Researcher: The target is a bacterial phosphoribosyl-AMP cyclohydrolase, or possibly one domain of it.

Target sequence: MTHDEIDLERLVKFNSDGLVPAIVQDSTNNEVLMMAWMNLESLRLTLSSGRTWFYSRSRQELWAKGDTSGAIQEVMSLLYDCDGDTLLIKVIQRGSGACHTGNYSCFYRDLIADSKMAS

Starting minibinder: PTKKERKKMKEIMEALRRMIRMLGQGYNKLVLFYRSKGIYNFLEKFMTKKERKEVEKLIKKIKESEDEKEIYKNFRKIANKMLKVIERALSQ

Computed backbone of the complex, before any changes:
């Protein structure tokens, strides 16, 4: 089994901090849910566990999405971009949503609309 | 199995049943391959020698196949065998 593993470090281009950005997309409705950072270990955990794991730069630790909230993101597919330096993870999202504010997606604030309202 | 192992087995069982139901909805080969290996590494100590050989062969078939229908067929076989192992282990 060990000789059958894919060499992720050859395919995925981690930055100088050992991190790669990962875009998380709802596989059922195609909504972009969040973006977070992964290192090699969190990527391997994501693949083997079938749920998203990320790396928190502020806490300097791995974290499994949904461990506290129940908003587990079950991996359906994992893609990478043409340069190999960005991941797209298509997930089945369980629970209340991806955002700590309670929203299903972290991308709910309209920059242009909000800038016009600030006047 | 320990209390922690029993909890993980129940989580895996639920995940496998969900994956079987949703196979046609965009699971890619890489995800199915690595998920199968991850579950196998956890379950292998609860498997017979025959069961280990059968599951290893099926995982290899997923890696080697480019046909989506064959990949899904072999994953379904893996998942059903793993469910049988879990059901047996939880009954002990």
């Amino acid at each position: 089994m060990t000789h059958d593993e894919i060499d992720l470090e050859r395919l995925v281009k981690f930055n100088s901090d050992g991190l790669v950005p990962a875009i998380v997309q709802d596989s059922t409705n195609n909504e972009v849910l969040m973006m977070a950072w992964m290192n090699l270990e969190s990527l391997r955990l994501t693949l083997s566990s079938g749920r998203t794991w990320f790396y928190s730069r502020s806490r300097q630790e791995l974290w499994a999405k949904g461990d506290t909230s129940g908003a587990i993101q079950e991996v359906m597919s994992l893609l990478y971009d043409c340069d190999g330096d960005t991941l797209l993870i298509k997930v089945i999202q369980r629970g209340s949503g991806a955002c700590h504010t309670g929203n299903y997606s972290c991308f709910y604030r309209d920059l242009i609309a909000d800038s016009k309202m600030a006047s | 199995p320990t209390k922690k192992e029993r909890k993980k087995m129940k989580e895996i069982m639920e995940a496998l049943r969900r994956m079987i139901r949703m196979l046609g909805q965009g699971y890619n080969k890489l995800v199915l391959f690595y998920r199968s290996k991850g579950i196998y590494n956890f379950l292998e100590k609860f498997m017979t020698k025959k069961e280990r050989k059968e599951v290893e062969k099926l995982i290899k078939k997923i890696k080697e196949s480019e046909d989506e229908k064959e990949i899904y067929k072999n994953f379904r076989k893996i998942a059903n065998k793993m469910l049988k192992v879990i059901e047996r282990a939880l009954s002990q």

Modeller: The structures are computed models of target and binder together, so every binding outcome is a prediction, not a measurement.

Researcher: What does L30V do, in the binder's second helix?

Modeller: It comes out far ahead of the starting design in the prediction. The leucine rests against target I6, while the shorter valine only grazes target L47 and L78, and binder F33 now packs against I6. The smaller side chain may let the helix settle better against this hydrophobic patch. V30 is carried forward.

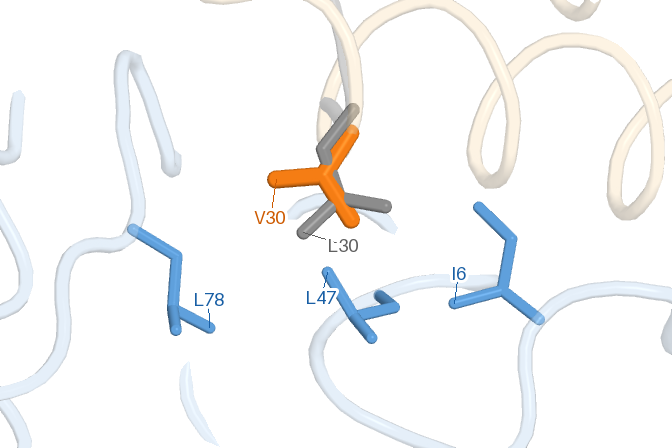
Binder change L30V near target I6, L47 and L78, with the old side chain gray, the new one orange and target residues blue. Here and below, any dashes link polar atoms that lie close in one sampled model; a bond that most other predictions lack is treated as absent in the text.

Researcher: And adding F33Y, K37L, G38T and K63R to that?

Modeller: This mutant is predicted to bind more tightly, and all four changes stay. In helix 2, lysine 37 only brushes target T2, D4 and E5, whereas leucine lies against target M1, a suitable nonpolar partner. Threonine 38 packs against target S48, which glycine hardly reaches. Tyrosine 33 gives up the phenylalanine's packing on target I6 for a light touch on D4, and position 63, in helix 3, stays marginal. Binder N28 also gains a hydrogen bond to target S77. Closer packing may explain the gain, but no single change can take the credit.

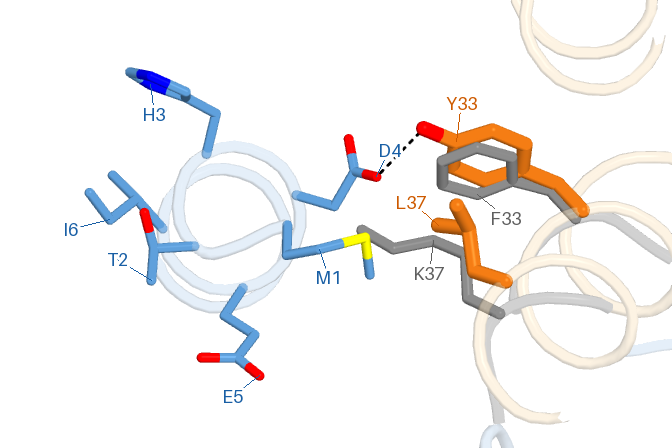
Binder changes K37L and F33Y beside target residues M1 through I6.

Researcher: How about T2S, M22N, L37K and R63K?

Modeller: That mutant falls behind the best design so far in the prediction. Methionine 22, in helix 1, covers target M76 and I92, but the shorter, polar asparagine keeps only I92. Lysine 37 loses the leucine's contact with target M1, and binder position 2 has no lasting contact either way. Lysine 63 forms a salt bridge and a hydrogen bond with target D4, which apparently do not make up for the other changes.

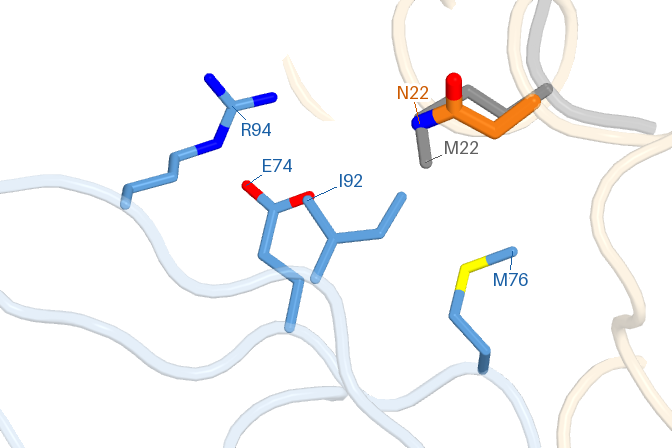
Binder change M22N with target E74, M76, I92 and R94.

Researcher: What happens with V31I, L37R, T38D and R63K?

Modeller: It is predicted to bind much more weakly. The model cannot place it reliably, so only the old contacts offer clues. Valine 31 sits against the target strand at V75, M76 and S77, where isoleucine might be too large. Charged residues also replace the side chains that pack on target M1 and S48. Any of these could contribute.

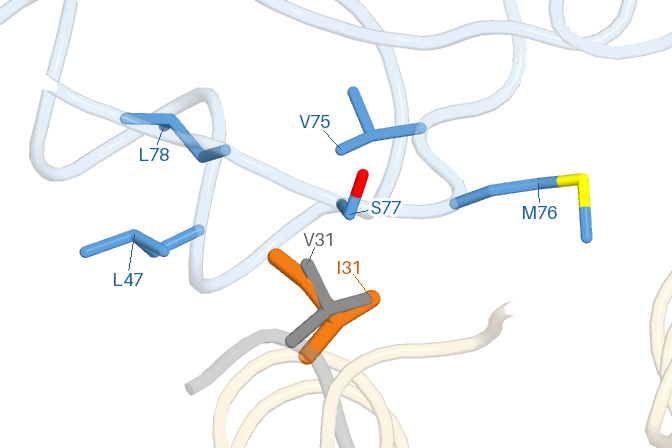
Binder change V31I with target L47 and the strand from V75 to L78.

Researcher: Suppose the changes are M22F, G26Y, N28T and Y33F?

Modeller: The prediction puts this mutant far behind. In the binder's loop before helix 2, threonine 28 keeps the asparagine's hydrogen bonds to the backbone of target M76 and L78 but loses the one to S77. Phenylalanine 22 holds target I92 and lets go of M76. Yet tyrosine 26 packs on target S27 and M76 and makes a backbone hydrogen bond with S77, where glycine scarcely touches, and phenylalanine 33 packs on target D4 and I6. With gains as well as losses, the contacts do not explain so large a drop.

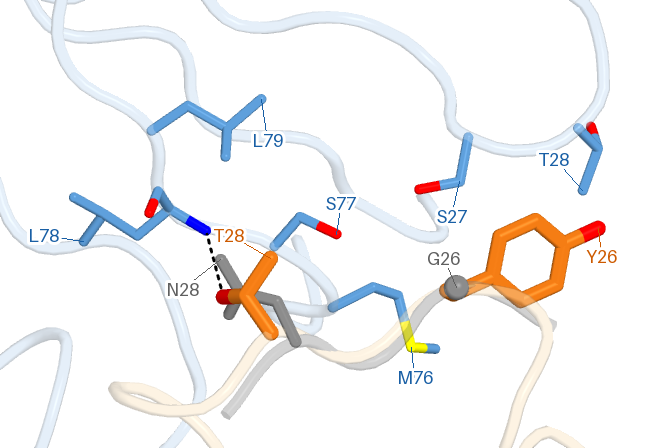
Binder changes N28T and G26Y near target S27, T28 and M76 through L79.

Researcher: Where do R18M, Y27R, V30T and R63K leave things?

Modeller: Far behind in the prediction, with no dependable placement on the target. The changes remove binder R18's salt bridge with target E74, and the loop tyrosine that packs on target M76 and hydrogen-bonds to E74. Threonine 30 has roughly valine's shape but would bring a hydroxyl up to the hydrophobic target L47. Poorer nonpolar packing is a plausible cause, though the effects cannot be separated.

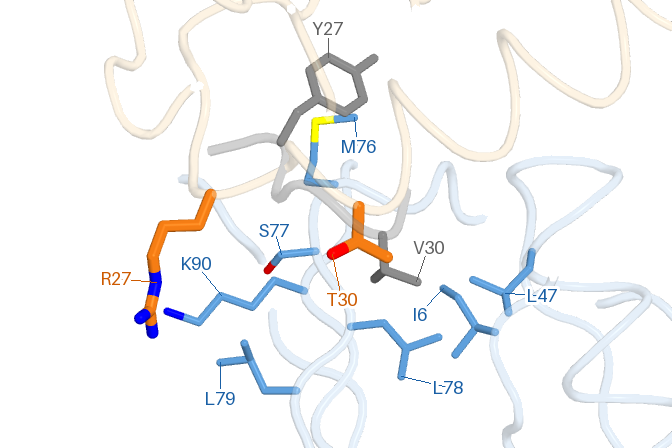
Binder changes Y27R and V30T, with target residues including I6, L47, M76 and L78.

Researcher: What if V30L, Y33F and R63K restore three starting residues?

Modeller: Predicted binding becomes much weaker. Leucine 30 meets target L47 as valine does, phenylalanine 33 packs on target D4, and lysine 63 forms a salt bridge with D4. Elsewhere, though, binder M22 loses target M76, and binder N28 loses its hydrogen bond to target S77. The larger leucine may shift how the binder sits, which would fit the result for L30V alone.

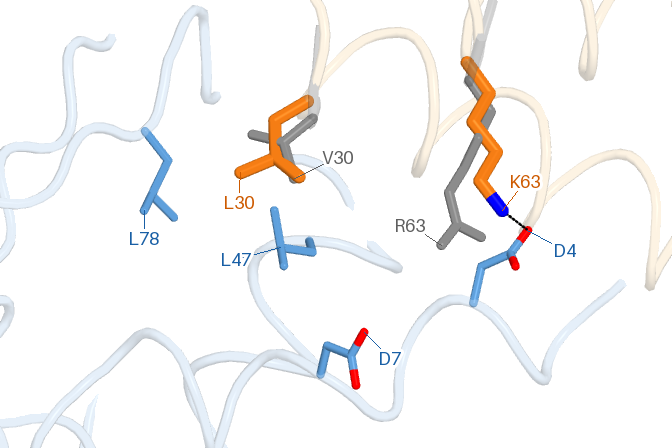
Binder changes V30L and R63K with target D4, D7, L47 and L78.

Researcher: And Y34L by itself?

Modeller: It comes out far behind in the prediction, and its position on the target becomes uncertain. This helix 2 tyrosine packs against target L47, and in the starting model it also packs on target I6 and hydrogen-bonds to its backbone. Leucine is hydrophobic too, but lacks the reach, flat ring and hydroxyl, so the site probably needs some of those features.

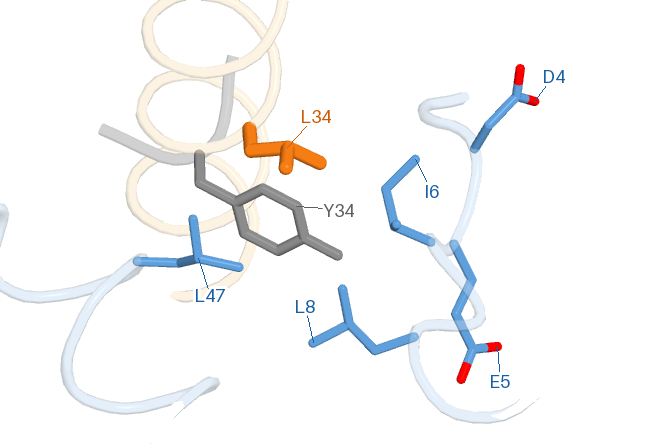
Binder change Y34L with target D4, E5, I6, L8 and L47.

Researcher: What comes of I12D, F42S and K69E?

Modeller: This mutant is predicted to bind more tightly and becomes the best design so far. The positions lie in helices 1, 2 and 4, and none has a lasting target contact before or after. Binder R35 even loses a hydrogen bond to the backbone of target S49, so the contacts do not explain the gain. The binder becomes more polar and less positively charged, which might suit the target's acidic N-terminal stretch, but that is conjecture.

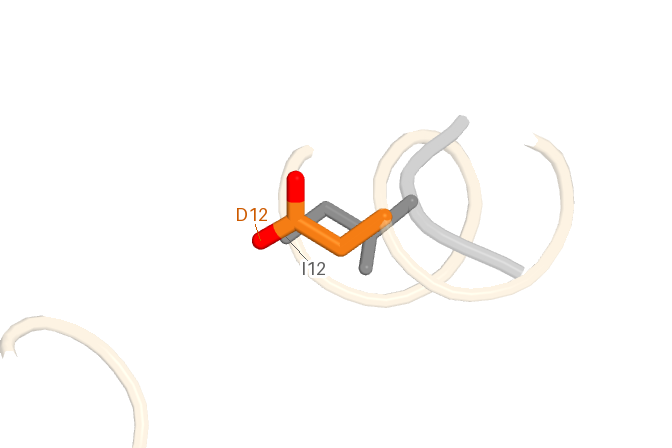
Binder change I12D, with no target residue close enough to draw.

Researcher: With those three in place, what about I20L?

Modeller: It is about level in the prediction. This swaps similar hydrophobic side chains in helix 1, and neither engages the target. The isoleucine stays.

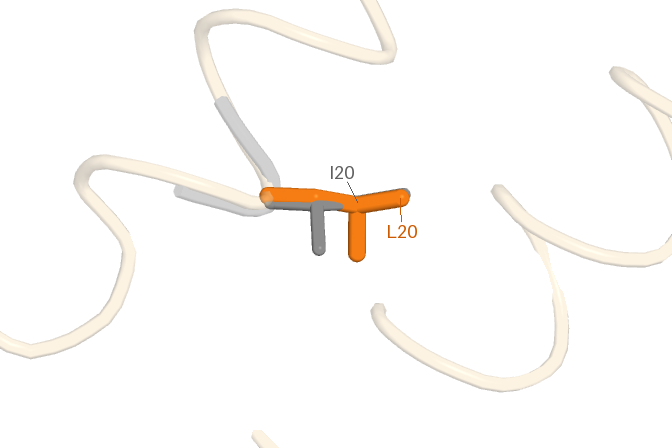
Binder change I20L, with no target residue within drawing range.

Researcher: How does a mutant with M22Y, Y34L and R35N fare?

Modeller: It is predicted to bind far more weakly, and no trustworthy complex emerges. In the best design so far, tyrosine 34 packs on target E5, I6 and L47 and hydrogen-bonds to the I6 backbone. Arginine 35 lies along target S49 and G50 and hydrogen-bonds to the S48 backbone, a reach asparagine may lack. Tyrosine 22 replaces the flexible methionine over target M76 and I92. Since Y34L alone causes a large predicted drop, this says little about the other two changes.

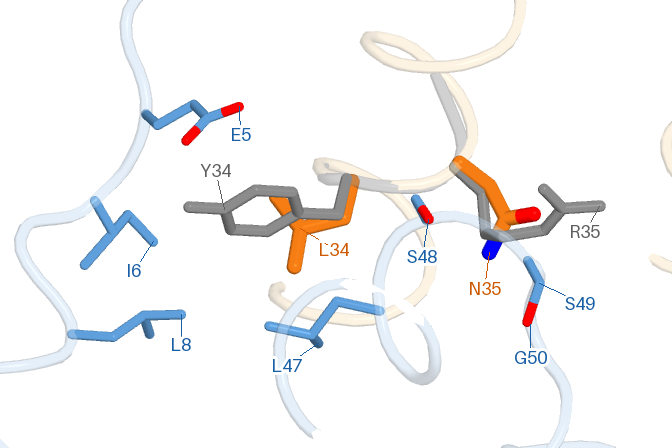
Binder changes Y34L and R35N, overlaid on the earlier design's pose, near target E5, I6, L8 and L47 through G50.

Researcher: And Y27L, R35L, N41H and R63E?

Modeller: The prediction leaves it far behind, without a reliable binding position. Leucine 27 removes the ring that covers target M76, and leucine 35 has no side-chain donor for the target S48 backbone. Glutamate 63 would put negative charge near target D4 and E5, which the arginine skims. Each could hurt, while binder N41 has no steady contact to lose.

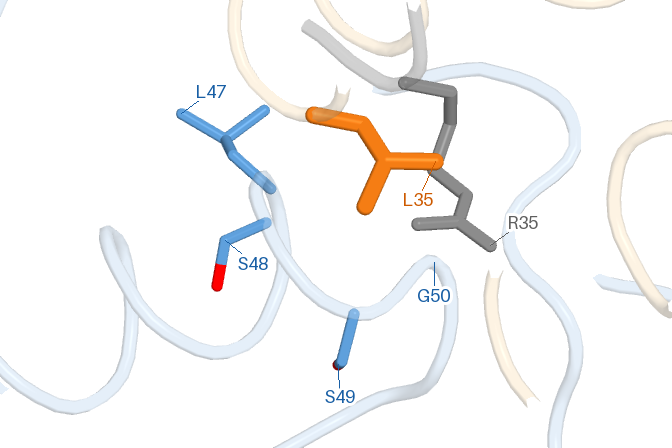
Binder change R35L beside target L47, S48, S49 and G50.

Researcher: Does E14R make a difference?

Modeller: Predicted binding is essentially unchanged, so it is not kept. The charge reverses at a helix 1 position that stays clear of the target. Binder M22 loses its contact with target M76, at no evident cost.

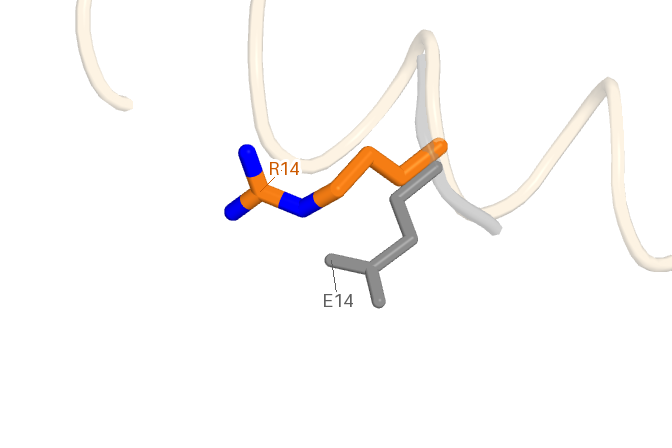
Binder change E14R, with no target residue near enough to show.

Researcher: What about M22N, R35Q, T38R and Y40F?

Modeller: That mutant is predicted to bind much more weakly. Asparagine 22 only skims target M76 and I92. Glutamine 35 hydrogen-bonds to the backbone of target L47 instead of S48, and loses the arginine's packing along S49 and G50. Arginine 38 merely brushes target S48 and S49, where threonine sits against S48. Phenylalanine 40, also in helix 2, loses the tyrosine's contact with target M1. The interface loosens in several places, and the cost may be shared.

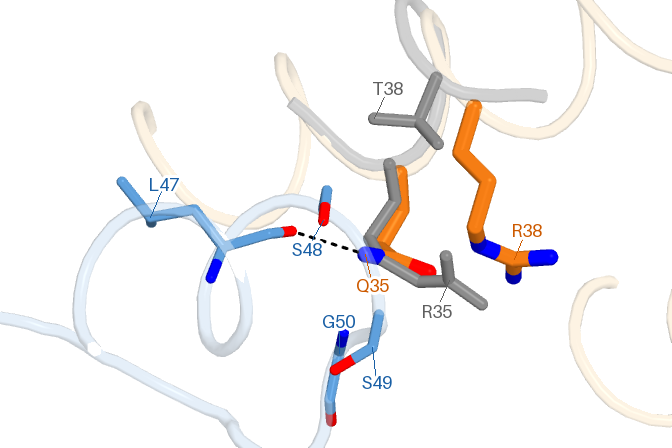
Binder changes R35Q and T38R with target L47 through G50.

Researcher: How does I62M compare?

Modeller: It roughly ties with the best design so far in the prediction, and is not carried forward. Neither side chain at this helix 3 position holds a target contact. Binder Y33 gains packing on target D4, with no clear benefit.

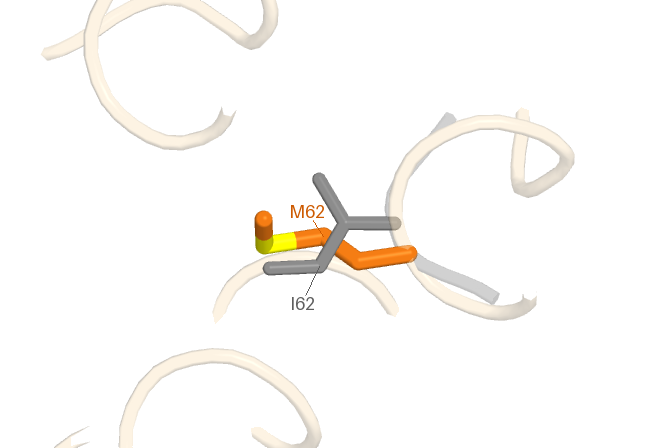
Binder change I62M, with no target residue close enough to appear.

Researcher: And M13R, E14R and Y72H together?

Modeller: The prediction hardly moves, so these are left out too. The positions, in helices 1 and 4, stay off the target. Binder M22 loses its packing on both target M76 and I92, which suggests that those contacts are not essential.

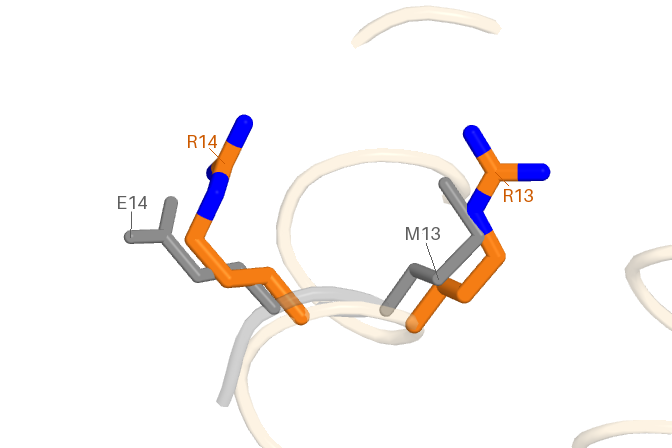
Binder changes M13R and E14R, with no target residue in drawing range.

Researcher: What does R18T do?

Modeller: It is predicted to bind about as well, and the arginine stays. Arginine 18, in helix 1, packs against target E74 and forms a salt bridge with it, but also sits near the positively charged target R94. Threonine has no lasting contact, and binder M22 again loses target M76. The attraction and repulsion may roughly cancel.

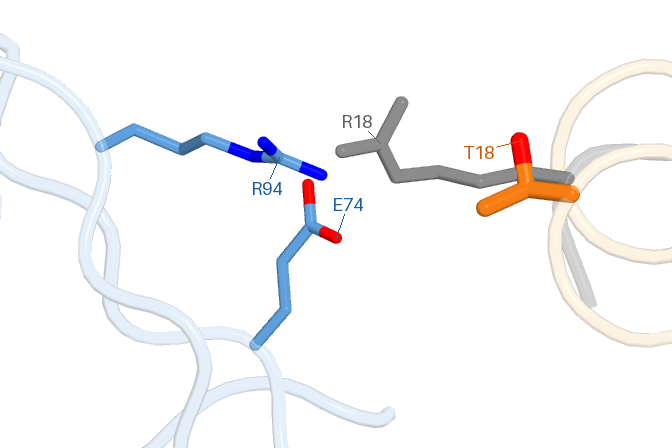
Binder change R18T with target E74 and R94.

Researcher: Which design is best overall?

Modeller: The one carrying I12D, L30V, F33Y, K37L, G38T, F42S, K63R and K69E. It is predicted to bind far more tightly than the starting design, with a confidently modelled interface.

Its sequence: PTKKERKKMKEDMEALRRMIRMLGQGYNKVVLYYRSLTIYNSLEKFMTKKERKEVEKLIKKIRESEDEEEIYKNFRKIANKMLKVIERALSQ

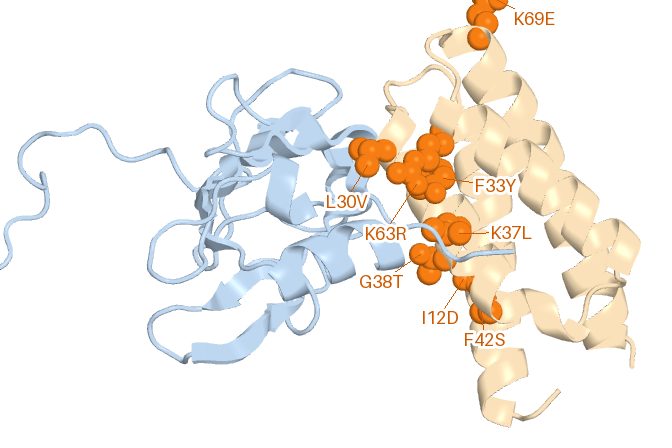
The whole final complex, with the target pale blue, the binder pale orange and side chains that differ from the start as orange spheres.

Researcher: So what does this target want from a binder?

Modeller: The predictions favor a closely fitted helix 2. The clearest evidence is for a small hydrophobic valine at binder position 30, against target L47, and a tyrosine at 34, spanning target E5, I6 and L47 and hydrogen-bonding to the I6 backbone. Leucine is disfavored at both.

Other preferences rest on contacts and grouped changes, so they are less certain. The target strand from V75 to L78 is met by the ring of binder Y27, the hydrogen bonds of N28 and the compact V31. Target S48 through G50 suits a long hydrogen-bond donor at binder 35 and a small threonine at 38. Binder L37, Y40, E56 and I59 gather around target M1, while binder Y33 packs on target I6 and hydrogen-bonds to the D4 backbone.

The contacts of binder R18 and M22 look more dispensable, and the changes away from the interface are neutral or, in one group, favorable. The predictions argue against putting bulk or charge into the snug helix 2 positions, and against counting on a salt bridge to target D4 to make up for a poorer fit.